Minibinder mutations against Pseudomonas MobC

This site on MobC, a plasmid mobilization relaxosome protein from Pseudomonas, posed a problem of mixed chemistry. Its helices exposed leucines, valines and aromatic rings among charged and polar side chains, so a binder had to cover greasy surface while accommodating groups that need water or a hydrogen-bond partner.

Target sequence: MPSKKPLLSARVDPDTKSLFDERAASLNMTTAALLEKLVEAFLQKPSPEPSAMAKAEPAEAGKAKARVDVPLAPSEGKALEQLAGEMGWSRSKYLAQLFRVHLSSEPRFSEKELLELRQVTMQLSALGRNVNQIARALNVSLDHANQAHAVQWETMHKVIDLHRQFVKRLVKSNLDYWGMNDGEQ

The starting design was a 68-residue minibinder that met the site with two helices: MSSSSSSSSRRRRRRLLRELLEVTDRQQEIYEKYKSSGGSDSDELPKEYNRYGQRLFEIYRELLELEE

The two are predicted to dock like this:
Amino acid sequence: MPSKKPLLSARVDPDTKSLFDERAASLNMTTAALLEKLVEAFLQKPSPEPSAMAKAEPAEAGKAKARVDVPLAPSEGKALEQLAGEMGWSRSKYLAQLFRVHLSSEPRFSEKELLELRQVTMQLSALGRNVNQIARALNVSLDHANQAHAVQWETMHKVIDLHRQFVKRLVKSNLDYWGMNDGEQ
Amino acid sequence: MSSSSSSSSRRRRRRLLRELLEVTDRQQEIYEKYKSSGGSDSDELPKEYNRYGQRLFEIYRELLELEE
Repeated sequence: MPSKKPLLSARVDPDTKSLFDERAASLNMTTAALLEKLVEAFLQKPSPEPSAMAKAEPAEAGKAKARVDVPLAPSEGKALEQLAGEMGWSRSKYLAQLFRVHLSSEPRFSEKELLELRQVTMQLSALGRNVNQIARALNVSLDHANQAHAVQWETMHKVIDLHRQFVKRLVKSNLDYWGMNDGEQ
Repeated sequence: MSSSSSSSSRRRRRRLLRELLEVTDRQQEIYEKYKSSGGSDSDELPKEYNRYGQRLFEIYRELLELEE
């Protein structure tokens, strides 16, 4: 079980390092954080922008500063482990997420739901390019086109409708889990 | 001190999920209208469908970014 990332280092010119440090500071990041993101991007791995949360957590001396110990009865600990496992989370993550849901009134995705959302997003990225291509082809074909594009539209929509049905189930199940149905029939 | 996390962006995930359902329903409606018109009504239906498709993709990305 990897608990820590291995070290990657390199020697650079002092001027290059100064510019890199300055760039990282302008992005509100450490030098190491910026380097890690650049390595991830080079390997064609998506790299998130510094989050508003990172920007909004400025003056902390350390990280994870607010730690709470929560004594539980044995049966409660067992239930917590089972509930956390169903979400794909550790016990401590489950408690943190439950509290975050309470504070924000925002739902949170389980690990399975997040994986499914990533898969849908990747598939729709490819289909989104095809939808855009079909929309552009329809604009061209409306000049003088036949109805061959109507068949392609129907095929494209069948794929989109399958994704739509899947996403509707995912969304409803997630909102149900957190008790956040807002009067939906 | 994050003013943007909970207090100012209240129910952002919930709103995105709701919008997601609405966008997919709107795309279905546009498709049915296009289909019933024989696909030659006007340019507006394909453009509108594409706009919702772009919004759909943006919603998915925003949801994933919130989880990262």

All structures and outcomes here were computed rather than measured. Each mutant was made from the working design, the best up to that point, and compared with it. Residues numbered above 68 below belong to the target, and the rest to the binder.

1. With Tyr60Gln, binding was expected to increase greatly over the starting design. The tyrosine, on the second helix, had rested against target Leu117, Val120, Thr121, Leu124 and Val167. Glutamine kept Leu117, Thr121 and Val167 and added a hydrogen bond to Thr121, while binder Phe57 picked up Leu124. A slimmer side chain able to pair with the threonine hydroxyl probably suited this spot better. The mutant became the working design.

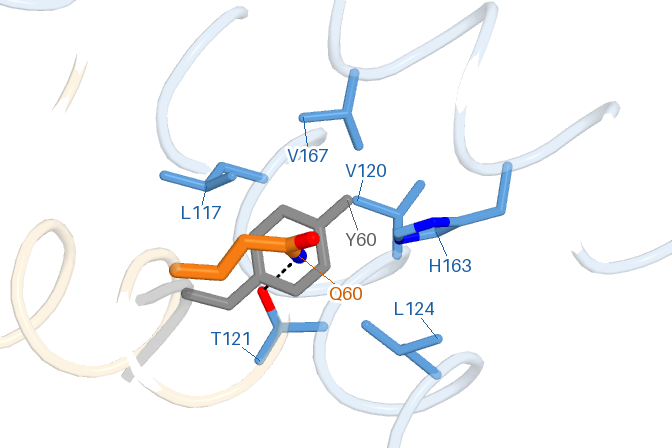
Tyr60Gln, with the old side chain gray, the new one orange and target residues, including Leu117, Thr121 and Val167, blue. Here and below, any dashes link polar atoms that lie close in one sampled model; some don't hold up in repeat predictions, and the text doesn't count them.

2. The mutant carrying Glu22Arg and Thr24Ser, both on the first helix, was predicted to associate more readily than the working design. Position 22 had no lasting target contact with either side chain. Serine kept threonine's contact with target Arg164 and added a hydrogen bond to it. Binder Leu56 also reached Arg164, although Tyr49 lost its hydrogen bond to target His157. Serine seemed the likelier contributor, but neither mutation was tested alone. Both were carried forward.

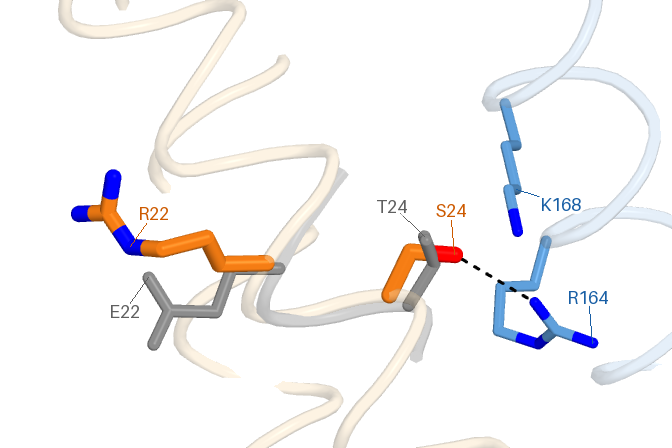
Thr24Ser and Glu22Arg, with target Arg164 and Lys168.

3. The Lys35Gln substitution was about neutral for predicted affinity. This first-helix lysine had only grazed target Glu154, and glutamine made no regular contact, suggesting that the charge had contributed little. Lys35 was retained.

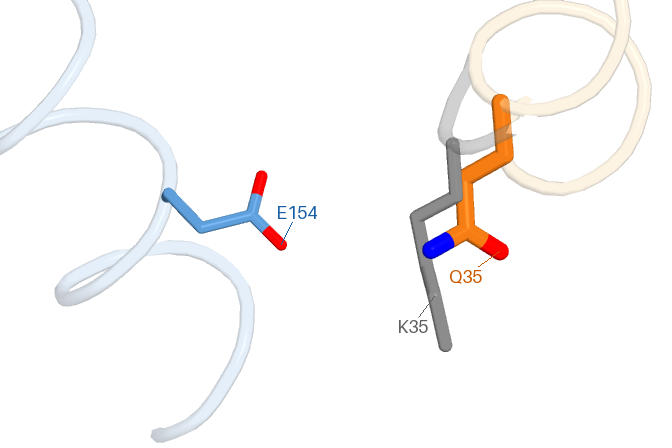
Lys35Gln, with target Glu154.

4. With Leu56Met on the second helix, binding was expected to stay roughly level. Both hydrophobic side chains lay against target Arg164. Extra contacts elsewhere, including a restored hydrogen bond from binder Tyr49 to target His157, brought no clear advantage, and the mutation was not kept.

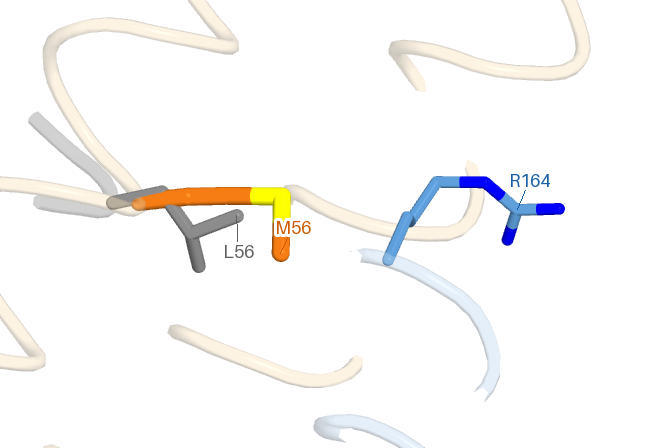
Leu56Met, with target Arg164.

5. The Ser24Asp mutant was predicted to associate far less readily than the working design. Where serine had hydrogen-bonded to target Arg164, aspartate formed salt bridges with Arg164 and Lys168, while binder Gln28 lost its contact with Arg164. These apparently favorable pairings did not explain the drop, though stripping water from a carboxylate may have cost more than they returned. Ser24 stayed.

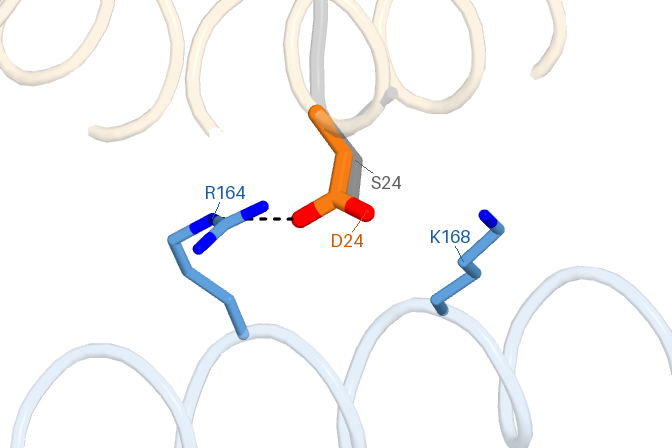
Ser24Asp, with target Arg164 and Lys168.

6. The Arg14Ala substitution left computed affinity about the same. Near the start of the first helix, alanine gave up arginine's contact with target Met180 but preserved the backbone hydrogen bond to Glu106. The main chain therefore seemed to matter more than the side chain here. The mutation was not adopted.

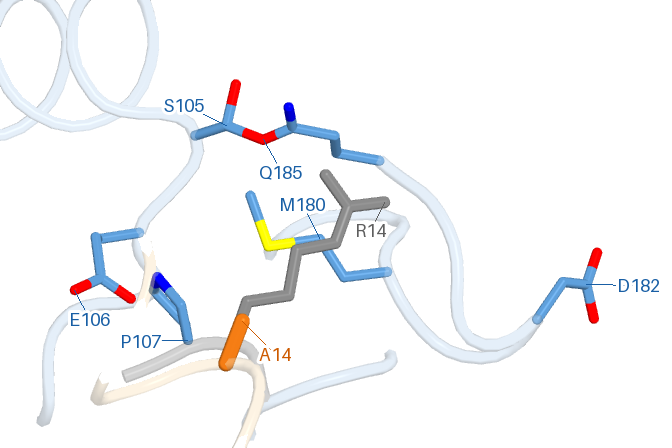
Arg14Ala, with target residues including Glu106, Pro107 and Met180.

7. With Arg18Ser and Tyr49Leu together, binding was expected to decrease sharply. Arg18, on the first helix, had only brushed target Met180 and Asp182, and serine held neither. Tyr49, on the second, had covered target His157 and Ile160, whereas leucine met Trp153 instead. The binder shifted, and its Leu21 lost target Lys172. Loss of the broad aromatic ring was a plausible cause, though it was not isolated. Both mutations were dropped.

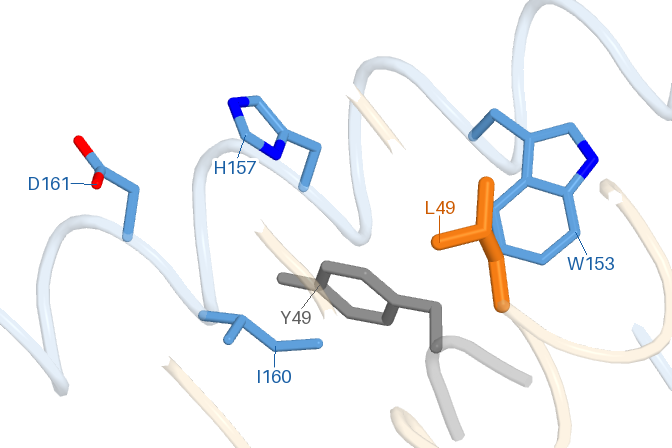
Tyr49Leu, with target Trp153, His157, Ile160 and Asp161.

8. The mutant combining Arg13Leu and Tyr31Phe on the first helix was predicted to associate far less readily. Arg13 had lain along target Glu106, Pro107 and Arg108, with a backbone hydrogen bond to Glu106. Tyr31 had touched target His157 and Asp161 and hydrogen-bonded to Glu154. Both replacements removed polar groups, but the mutant could not be placed reliably, leaving its contacts and the responsible mutation unknown. Neither was kept.

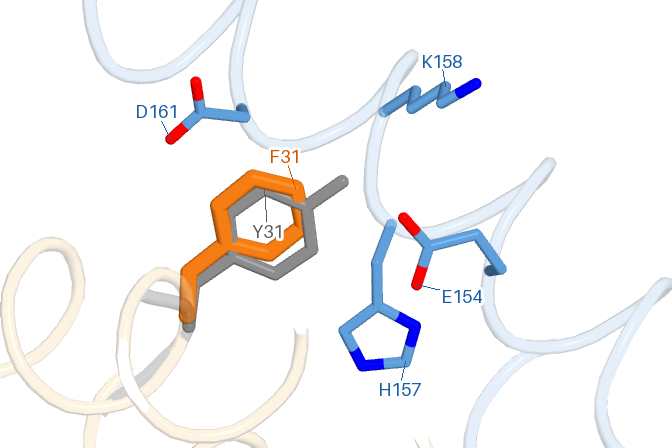
Tyr31Phe, laid onto the earlier design's pose, with target Glu154, His157, Lys158 and Asp161.

9. The Arg18Asn substitution was essentially neutral for modelled affinity. Asparagine turned a glancing contact with target Asp182 into a hydrogen bond, while binder Pro46 and Tyr49 lost contact with target Trp153 and Ile160, respectively. These changes may have offset one another. Arg18 remained.

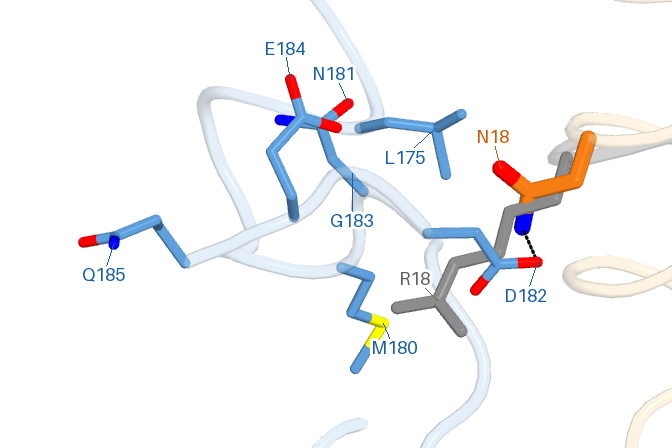
Arg18Asn, with target residues including Met180 and Asp182.

10. With Arg18Ser and Tyr31Lys, binding was expected to remain about level. Ser18 hydrogen-bonded to target Asp182. Lys31 traded tyrosine's hydrogen bond to target Glu154 for a salt bridge with Asp161, but brought its positive charge near Arg164, which lost its bond to binder Ser24. Neither mutation was kept. The tolerance of Arg18Ser here pointed toward Tyr49Leu as the liability in mutant 7.

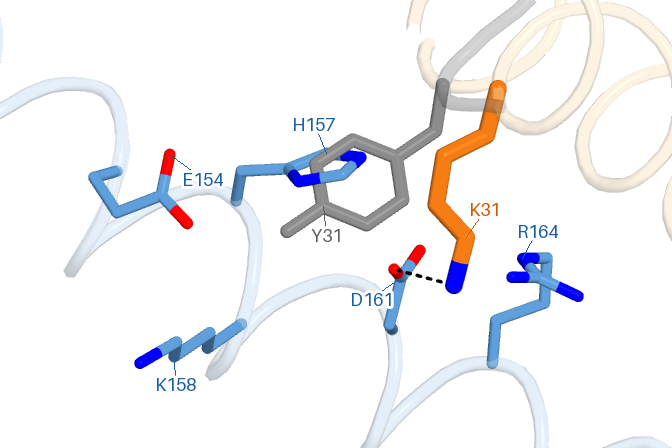
Tyr31Lys, with target residues including Glu154, Asp161 and Arg164.

11. The Asp25His mutant was predicted to associate much less readily than the working design. Aspartate, on the first helix, had formed a salt bridge with target Lys168, which a mostly neutral histidine would be unlikely to replace. No dependable model of the new complex emerged, so this explanation remained an inference. Asp25 was retained.

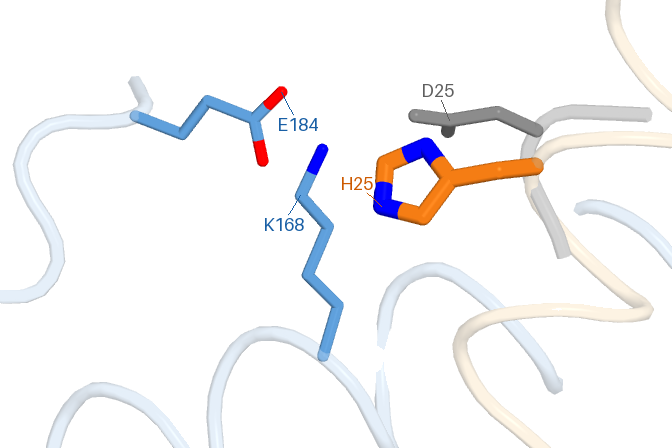
Asp25His, with target Lys168 and Glu184.

12. The Gln28His and Pro46Met substitutions together enhanced predicted affinity. On the first helix, histidine kept glutamine's contact with target Arg164 and added a hydrogen bond. On the second, methionine touched target Trp153, as proline had, and also reached His149. Binder Tyr49 regained Trp153 and its hydrogen bond to His157, although Tyr31 lost its bond to Glu154 and Leu56 left Arg164. Fuller cover of the aromatic patch and the new polar pairing may both have helped. The pair entered the working design.

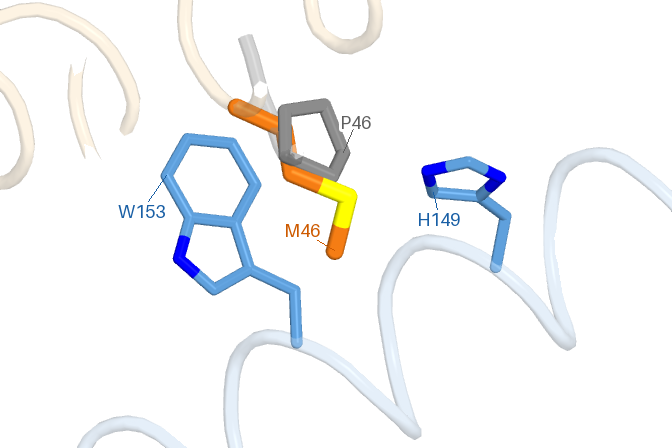
Pro46Met, with target His149 and Trp153.

13. With Gly53Ile and Gln54Asn on the second helix, binding was expected to fall steeply. Neither original residue had consistently touched the target, nor did Asn54. Isoleucine reached target Leu127 and Ile160, but the binder moved, and its Arg11, Arg12 and Arg13 lost their backbone hydrogen bonds to target Glu106. Both mutations were discarded.

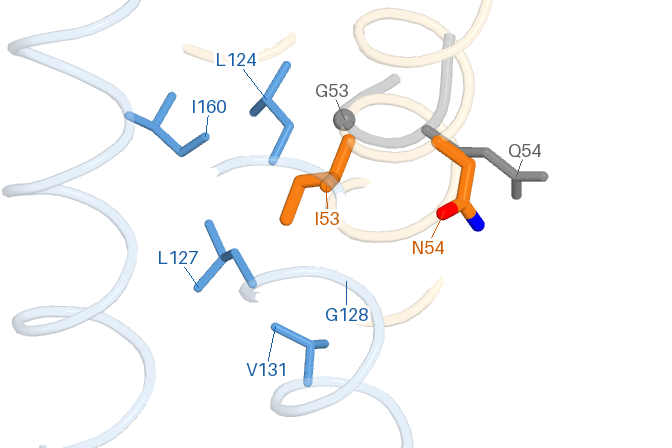
Gly53Ile and Gln54Asn, with the old binder laid onto the new pose and target residues including Leu127 and Ile160.

14. The mutant with Gly53Ile alone was also predicted to associate far less readily. Isoleucine again met target Leu127 and Ile160, the binder shifted, and the same three bonds to Glu106 disappeared. This mutation was thus sufficient for a large loss, probably because a branched side chain pushed apart helices that glycine had let sit close. Gly53 stayed.

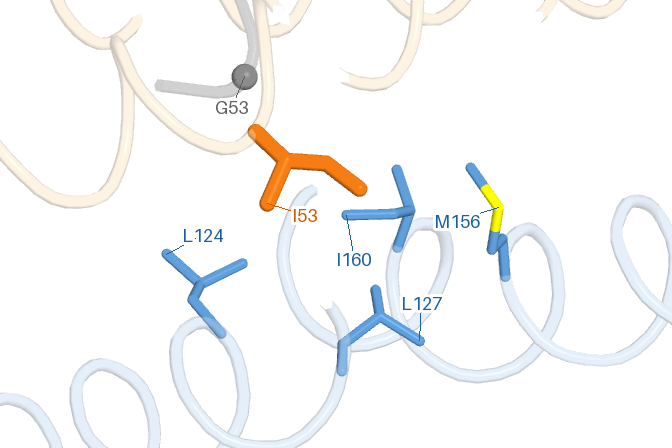
Gly53Ile, with target Leu124, Leu127, Met156 and Ile160.

15. The Gln27Leu and Leu63Gln substitutions reduced computed affinity. Position 27, on the first helix, made only marginal contacts before and after, including one with target Ile160. Leu63, on the second, had leaned on target Phe109, whereas glutamine merely skimmed Thr121, and the binder adopted a different pose. Removing a hydrophobic partner from the phenylalanine was a likely cause. Neither mutation was retained.

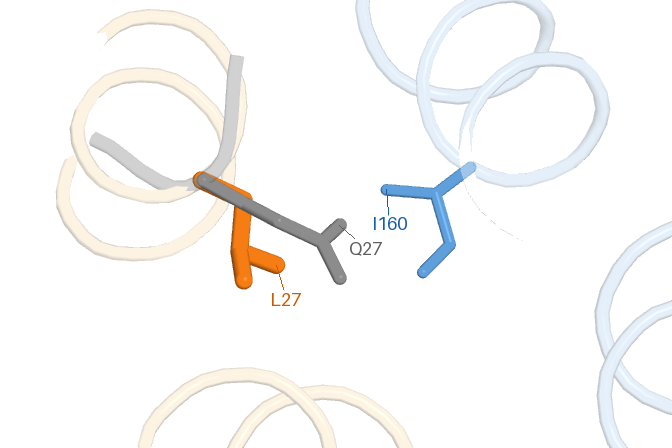
Gln27Leu, with the old binder laid onto the new pose, beside target Ile160.

16. With Ser4Pro and Leu63Gln, binding was expected to decrease greatly. Position 4, in the N-terminal loop, had no stable target contact in either form. Gln63 again lost target Phe109. The binder shifted, losing the backbone bonds from residues 11 to 13 to target Glu106 and bringing its Arg10 near the like charges of target Arg100 and Arg108. Two losses sharing Leu63Gln implicated it without isolating it. The pair was dropped.

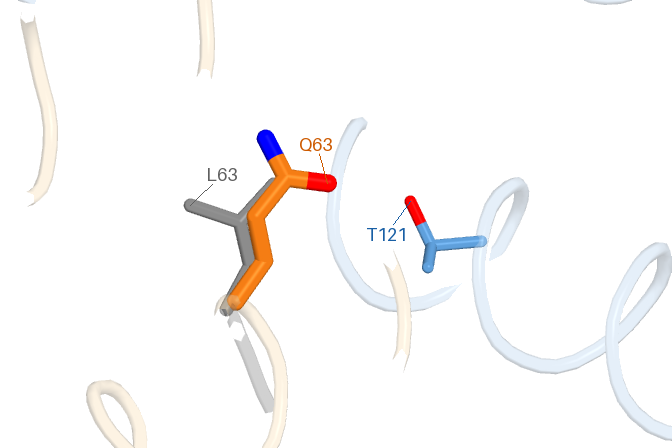
Leu63Gln, with the old binder laid onto the new pose, beside target Thr121.

17. The Leu64Met mutant was predicted to associate far less readily than the working design. Near the end of the second helix, both side chains touched target Leu117, Arg118 and Thr121. Binder Phe57 lost target Leu124, while His28 gained a hydrogen bond to Asp161. These small changes did not account for so large a drop, though leucine's branched shape may have fitted better. Leu64 was kept.

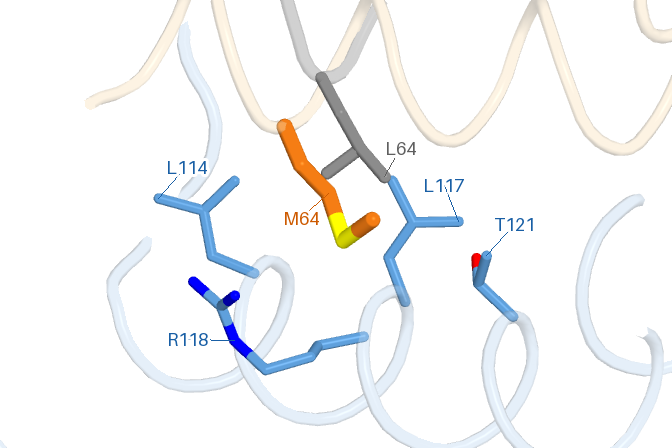
Leu64Met, with target Leu114, Leu117, Arg118 and Thr121.

The best design overall was mutant 12, carrying Glu22Arg, Thr24Ser, Gln28His, Pro46Met and Tyr60Gln. It was predicted to bind far better than the start, with a confidently modelled interface.

Final sequence: MSSSSSSSSRRRRRRLLRELLRVSDRQHEIYEKYKSSGGSDSDELMKEYNRYGQRLFEIQRELLELEE

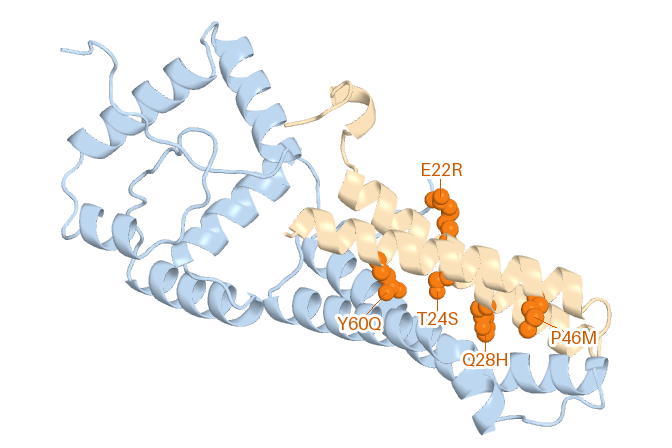
The final complex, with the target pale blue, the binder pale orange and side chains differing from the start as orange spheres.

On the binder's first helix, the predictions favored backbone hydrogen bonds from residues 11 to 14 to target Glu106, and leucines at 17, 20 and 21 around target Val171. The target's basic patch was best met by a small neutral serine at 24 and a histidine at 28, both hydrogen-bonding to Arg164, and an aspartate at 25 paired with Lys168. Ser24 and His28 each arrived with another mutation, so their separate value was unresolved. Positions 14, 18 and 35 appeared more permissive.

On the second helix, the predictions favored methionine at 46 and tyrosine at 49 around target Trp153, glycine at 53, phenylalanine at 57 against Leu124, and leucines at 63 and 64 against Phe109 and Leu117. The clearest single gain came from glutamine at 60, hydrogen-bonded to target Thr121. The changes to avoid were aspartate at 24, loss of the acid at 25, bulk at 53, methionine at 64 and, less certainly, leucine at 49, a polar residue at 63 and the paired loss of Arg13 and the Tyr31 hydroxyl.